User: The target is a cupin type-2 domain-containing protein from Clostridia, and the binder is a nanobody.

Target sequence: MSGIRIDCRESSPVGLDGGNREVRVILDVESHPEAAVSLGRYQFKPLVTGPRHRHEVETEVYYCLEGSGTVVVGETVHHMTPGVTVCIPPKNDHQTTSGEAGFVFLAFFSPPIKF

Starting nanobody: QVQLQESGGGLVQAGGSLTLSCAVSGLTSSDFAMGWFRQAPGKEREFVAAIIWDIGATYYTDSVKGRFTISRDNAKNTVFLQMNSLKPEDTAVYYCAAQRLKGGTFILTAGGDYYWGQGTQVTVSS

Predicted complex (target, then binder):
């Protein structure tokens, strides 16, 4: 096995919330079912709030690439700027909001999901 | 020291609008969140809205989404709450609040380590 090279710039973004958010899938259960993780690149327009939700079994990890934003986990708000990581354990309600500069981040899941 | 002064409260008919203002002094960095809370008679102080000062990200309790807008003016060190489509159940004392981000985090609910204003009464008549 020589590894798998993926350039998400070659994948089509999936628009969410009428185009206010988008995701580029890097790894998921459909594209690479043998991988132990899923990975997506999210991009939010400025001052956009995503849906409140939770994952019953998956750990979700955010890593900020560009801009800024927050993720609320339960009652705690985590401010994110480039390089900041937030780990969201299973069964925790969370919701993501972008700042005025927009927000680009990676989202990792283990066990893997389908985006 | 951090001081918060609310203004703009008053009596308004249902369906009407009000703008609350909060003048902020004593904060020396942009590493804080501002918020509005309210307390109706016999009830606990509840979260209404918050804004992260430096990035402008906002939060609202469900009952005010689409009706209330929190904003800030960096030049005047002032936070605002625009309240539209007011209902009698919005009647409360409204408090401006500030919380320093600790390690990049803050607590959204009233249990967080907030500085509090003295409050301004909003009364919505039917």
């Amino acid at each position: 096995m020589s590894g798998i090279r993926i350039d998400c710039r070659e994948s089509s973004p999936v628009g969410l919330d009428g185009g206010n958010r988008e995701v580029r899938v890097i790894l998921d259960v459909e594209s690479h079912p043998e991988a132990a993780v899923s990975l997506g690149r999210y991009q939010f327009k400025p001052l956009v709030t995503g849906p409140r939700h939770r994952h019953e079994v998956e750990t979700e990890v955010y890593y900020c690439l560009e801009g800024s934003g927050t993720v609320v986990v339960g009652e705690t708000v985590h401010h994110m700027t480039p390089g900041v990581t937030v780990c969201i354990p299973p069964k925790n309600d969370h919701q993501t909001t972008s700042g005025e500069a927009g927000f680009v981040f990676l989202a990792f899941f283990s066990p893997p999901i389908k985006f | 020291q951090v001081q918060l002064q609310e203004s703009g409260g008053g009596l308004v008919q249902a369906g009407g609008s009000l703008t609350l203002s909060c003048a902020v002094s004593g904060l020396t960095s942009s590493d804080f969140a501002m918020g509005w809370f309210r307390q109706a008679p016999g009830k606990e102080r509840e979260f209404v809205a918050a804004i992260i000062w430096d990035i402008g990200a906002t939060y609202y309790t469900d009952s005010v989404k689409g009706r209330f807008t929190i904003s800030r003016d960096n030049a005047k060190n002032t936070v605002f709450l625009q309240m539209n489509s007011l209902k009698p159940e919005d009647t409360a004392v409204y408090y401006c609040a500030a919380q320093r981000l600790k390690g990049g985090t803050f607590i959204l609910t009233a249990g967080g380590d907030y500085y509090w204003g003295q409050g301004t009464q909003v009364t919505v008549s039917s």

How does this design sit?

Reply: The structures and effects on binding here are all computed predictions, not measurements. Numbering is sequential along each chain, not by an antibody scheme.

CDR3 runs along the target's Glu75 to His79, with binder Gly104, Phe106 and Leu108 forming backbone hydrogen bonds to His79, Val77 and Glu75, respectively. In CDR2, Ile55 lies against target Ser68, Gly69, His79 and Gly99, while Tyr59 hydrogen-bonds to target Thr70. Framework Arg72 forms a salt bridge with target Glu100.

User: What happens in the first step, binder Thr109 to Gly?

Reply: Predicted binding is essentially unchanged, so Thr109 stays. This CDR3 threonine touches and hydrogen-bonds to target Glu75. Glycine makes a hydrogen bond through its backbone, which may compensate for the missing side chain.

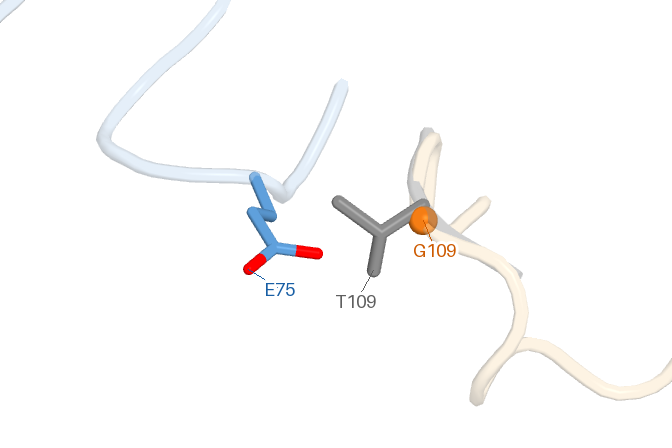
Thr109 to Gly beside target Glu75, with the old side chain gray, the new residue orange and the target blue. Each close-up shows one of several predicted models, with close polar atoms joined by dashes; the description keeps to bonds found in a majority of the models.

User: And Arg100 to Glu with Gly111 to Ser, in CDR3?

Reply: The pair is predicted to bind better and is carried forward. Binder position 100 has no steady target contact either way. Ser111 newly grazes target Glu75, while Tyr59 loses its contact with target Thr97. These shifts don't clearly explain the gain, and neither mutation can be credited alone.

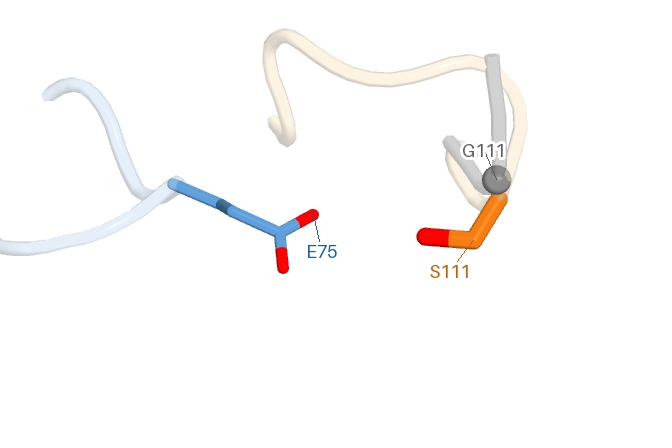
Gly111 to Ser near target Glu75.

User: What about Asp31 to Asn, in CDR1?

Reply: It is expected to enhance affinity and joins the best design so far. Both residues only brush target His79, but binder Asp54 gains a hydrogen bond to that histidine. Removing a nearby negative charge may help Asp54 settle there.

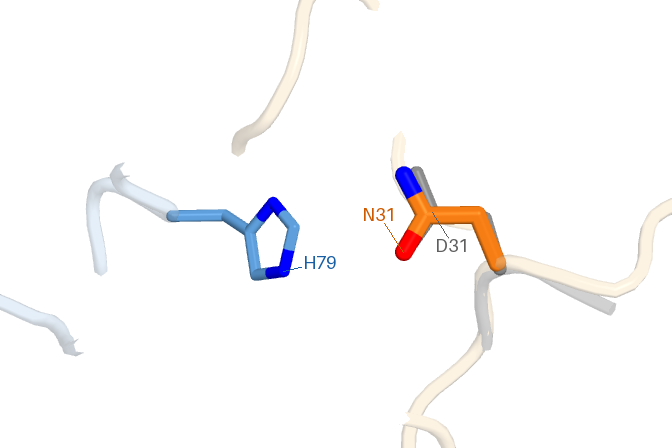
Asp31 to Asn near target His79.

User: Leu101 to Tyr together with Thr105 to Val?

Reply: This is a poorer predicted binder, and both are dropped. Tyrosine keeps leucine's contact with target His79. Thr105 rests against target Thr76 and His78, whereas valine only skims that stretch. The lost hydroxyl may matter, though the bulkier tyrosine could also contribute.

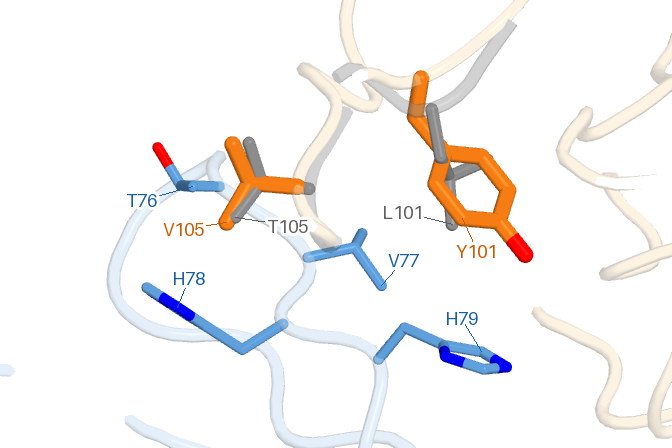
Thr105 to Val and Leu101 to Tyr along target Thr76 to His79.

User: How do Gly56 to Asn and Leu108 to Val fare?

Reply: Predicted binding is greatly reduced, and the model cannot place the nanobody reliably. In the best design so far, CDR2's Gly56 lightly touches target Leu47 and Glu100, while Leu108 bonds to the Glu75 backbone and leans on target Val77. Asparagine might crowd its site, or the shorter valine might fall short.

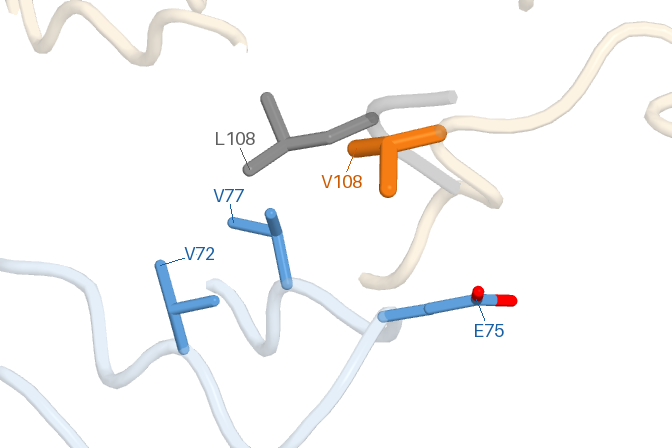
Leu108 to Val near target Val72, Glu75 and Val77.

User: And Ile52 to Tyr with Phe106 to Leu?

Reply: They are predicted to bind far worse, with no dependable pose. CDR2's Ile52 grazes target Thr70, Val77 and His79, and Phe106 lies against Val77. Adding a ring at one position and removing one at the other may spoil the fit around that valine.

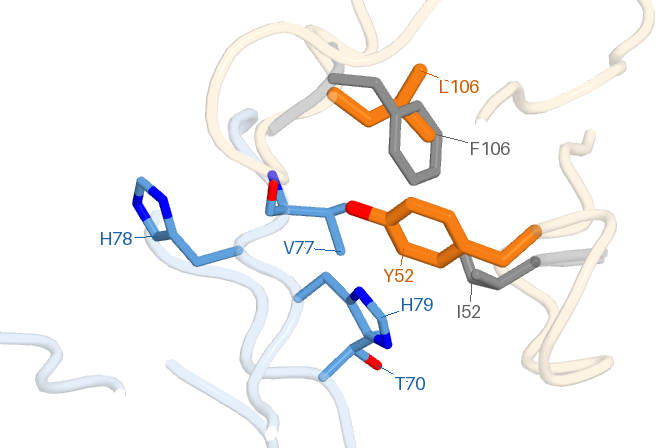
Phe106 to Leu and Ile52 to Tyr near target Thr70, Val77 and His79.

User: What does Ile107 to Phe do?

Reply: It is expected to reduce affinity sharply, leaving the pose uncertain. Ile107 sits against target Thr76. Its branched side chain suits an extended backbone, and an aromatic ring may fit this spot poorly.

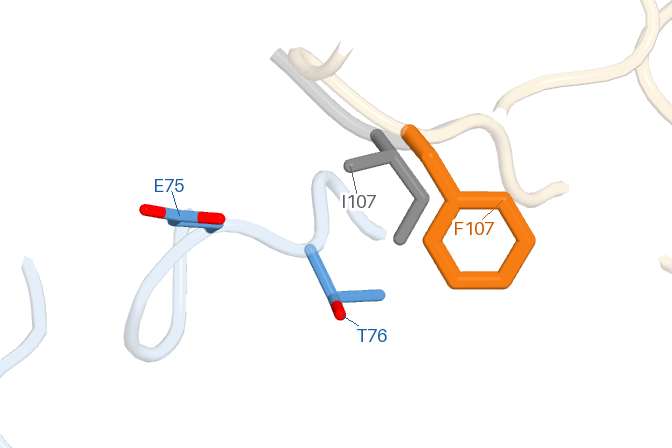
Ile107 to Phe beside target Glu75 and Thr76.

User: Asp54 to Thr, combined with Gly104 to Asn?

Reply: The result is a much poorer predicted binder, without a settled pose. Both original residues hydrogen-bond to target His79, Gly104 through its backbone. Changing them together may disturb that anchor, but this step cannot separate their effects.

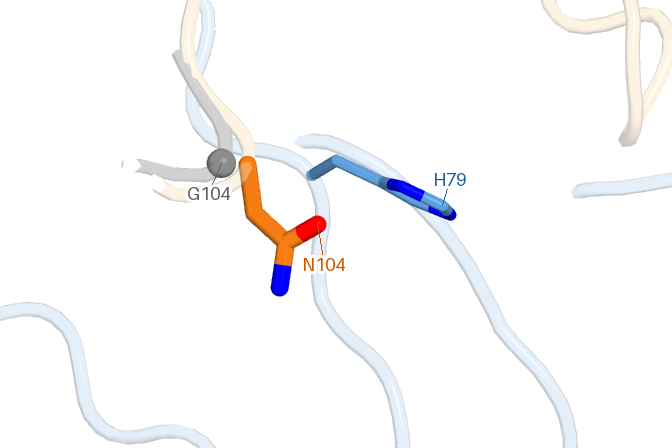
Gly104 to Asn beside target His79.

User: What about Thr105 to Ala?

Reply: Predicted binding is reduced, so threonine stays. Like valine, alanine only brushes target Thr76, Val77 and His78. Since valine is about threonine's size, the shared loosening suggests that the hydroxyl helps seat this residue.

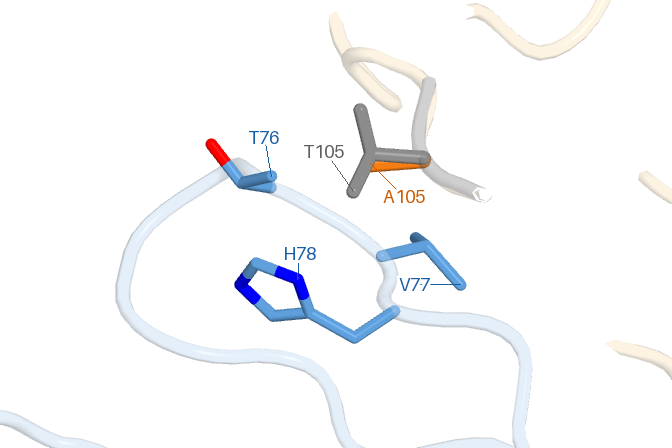
Thr105 to Ala near target Thr76, Val77 and His78.

User: And Ala57 to Ser, in CDR2?

Reply: It is predicted to bind far worse, and no reliable pose emerges. Ala57 makes light contact with target Leu47, Thr70, Thr97 and Ser98. A hydroxyl might be poorly accommodated there, but such faint contacts don't explain so large a loss.

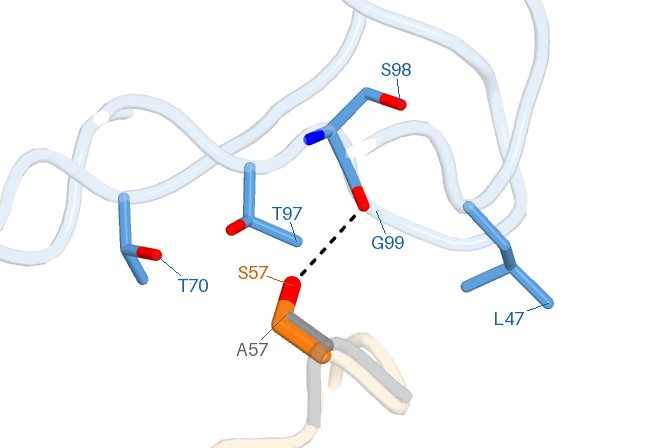
Ala57 to Ser near target Leu47, Thr70, Thr97 and Ser98.

User: How does Thr109 to Val compare?

Reply: Expected affinity falls steeply, and the placement becomes uncertain. Valine lacks threonine's hydroxyl for bonding to target Glu75, but so does the tolerated glycine. Perhaps the trouble is nonpolar bulk beside a charged group, which glycine avoids.

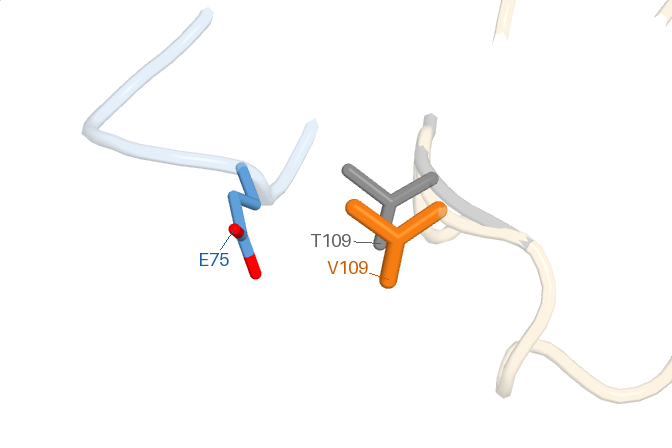
Thr109 to Val beside target Glu75.

User: Phe106 to Leu with Leu108 to Met?

Reply: Predicted binding is much reduced, with no trustworthy pose. Both original side chains lie against target Val77. The replacements are also hydrophobic, so shape probably matters, although neither is tested alone.

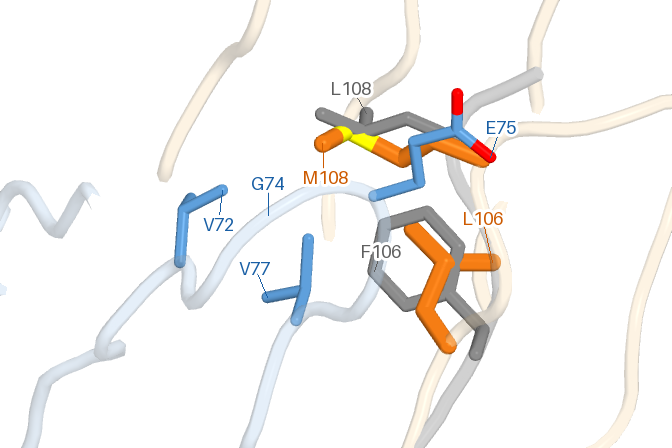
Leu108 to Met and Phe106 to Leu near target Val72, Glu75 and Val77.

User: What happens with Gly56 to Arg?

Reply: It is predicted to bind worse, so glycine stays. Arginine turns a glancing contact with target Glu100 into close contact and a salt bridge, but binder Asp54 loses its hydrogen bond to target His79. The new charge pair may come at the cost of shifting CDR2.

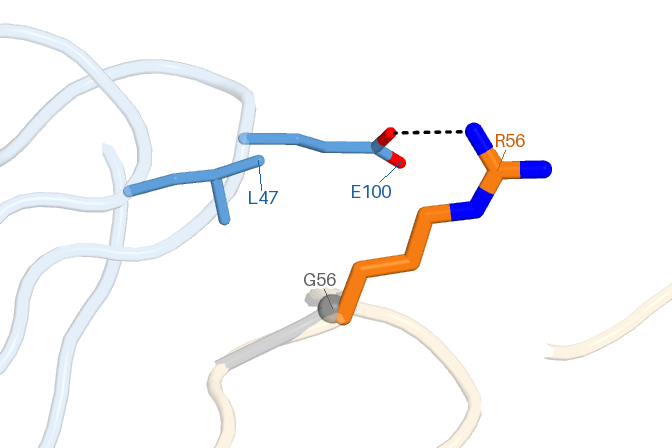
Gly56 to Arg near target Leu47 and Glu100.

User: And Leu101 to Met with Gly103 to Asn?

Reply: This is a better predicted binder and becomes the best design so far. Methionine keeps leucine's contact with target His79, while position 103 has no steady target contact before or after. Binder Asp54 now also nestles against His79, and Ile55 loses that contact. Flexible methionine may permit this rearrangement, but either mutation could be responsible.

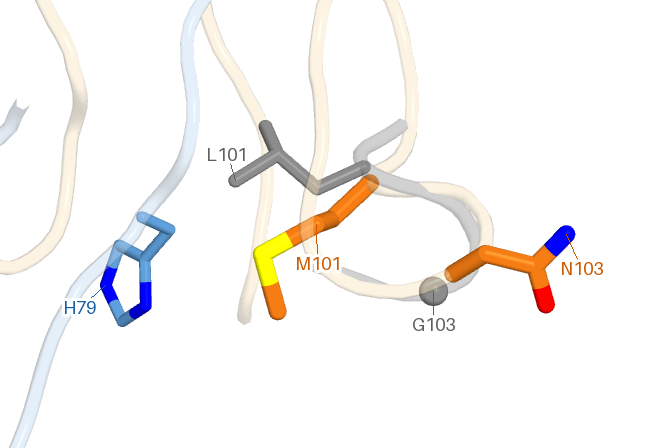
Leu101 to Met and Gly103 to Asn, with target His79.

User: What about Gly104 to Asn alone?

Reply: It is expected to reduce affinity and is not kept. The backbone hydrogen bond to target His79 survives, so the contacts don't explain the loss. Glycine may adopt the loop's shape more easily.

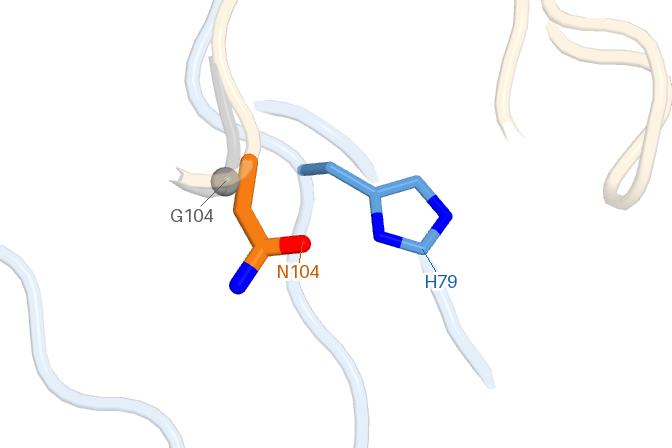
Gly104 to Asn next to target His79.

User: And Ile52 to Pro with Thr109 to Trp?

Reply: The pair is predicted to bind far worse, with no clear pose. Proline could distort CDR2 where isoleucine grazes target Thr70, Val77 and His79. Tryptophan replaces the threonine bonded to target Glu75 with a large ring. Either could account for the loss.

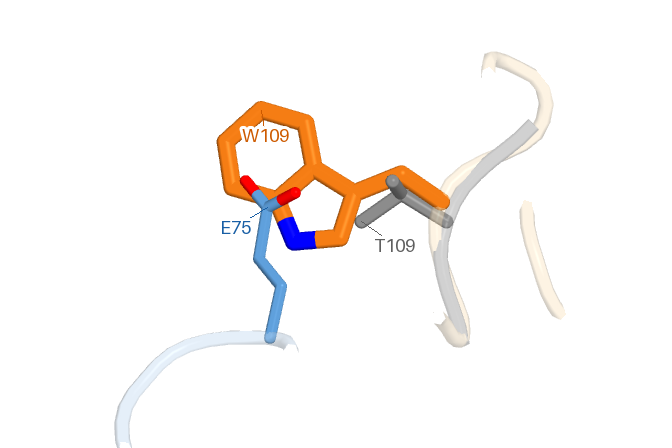
Thr109 to Trp beside target Glu75, with the variant laid onto the earlier design's pose.

User: Which design is best overall?

Reply: The one carrying Asp31 to Asn, Arg100 to Glu, Leu101 to Met, Gly103 to Asn and Gly111 to Ser. It is predicted to bind far better than the start, with a confidently modelled interface.

Final sequence: QVQLQESGGGLVQAGGSLTLSCAVSGLTSSNFAMGWFRQAPGKEREFVAAIIWDIGATYYTDSVKGRFTISRDNAKNTVFLQMNSLKPEDTAVYYCAAQEMKNGTFILTASGDYYWGQGTQVTVSS

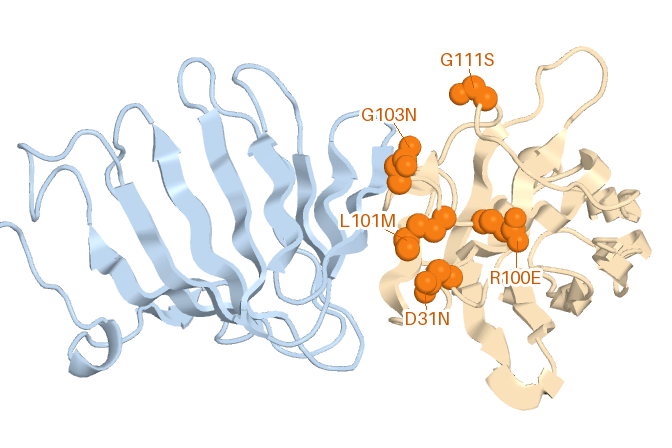
The final complex, with the target pale blue, the binder pale orange and side chains that differ from the start as orange spheres.

User: So what does this target want from a binder?

Reply: The predictions favor a CDR3 whose backbone pairs with target Glu75 to His79. On the binder, that means glycine at 104, threonine at 105, the hydrophobic Phe106, Ile107 and Leu108 against target Thr76 and Val77, and threonine or glycine at 109. Target His79 suits a hydrogen-bonding Asp54 and a flexible, nonpolar residue such as Met101. Binder Ile55, Tyr59 and Arg72 supply nonpolar contact, a hydrogen bond and a salt bridge, though none is varied.

The predictions argue against enlarging binder Gly56, Ala57 or Gly104, reshaping the hydrophobic run, or putting nonpolar bulk beside target Glu75. The gains come with changes around the edges of the interface that leave the backbone pairing intact.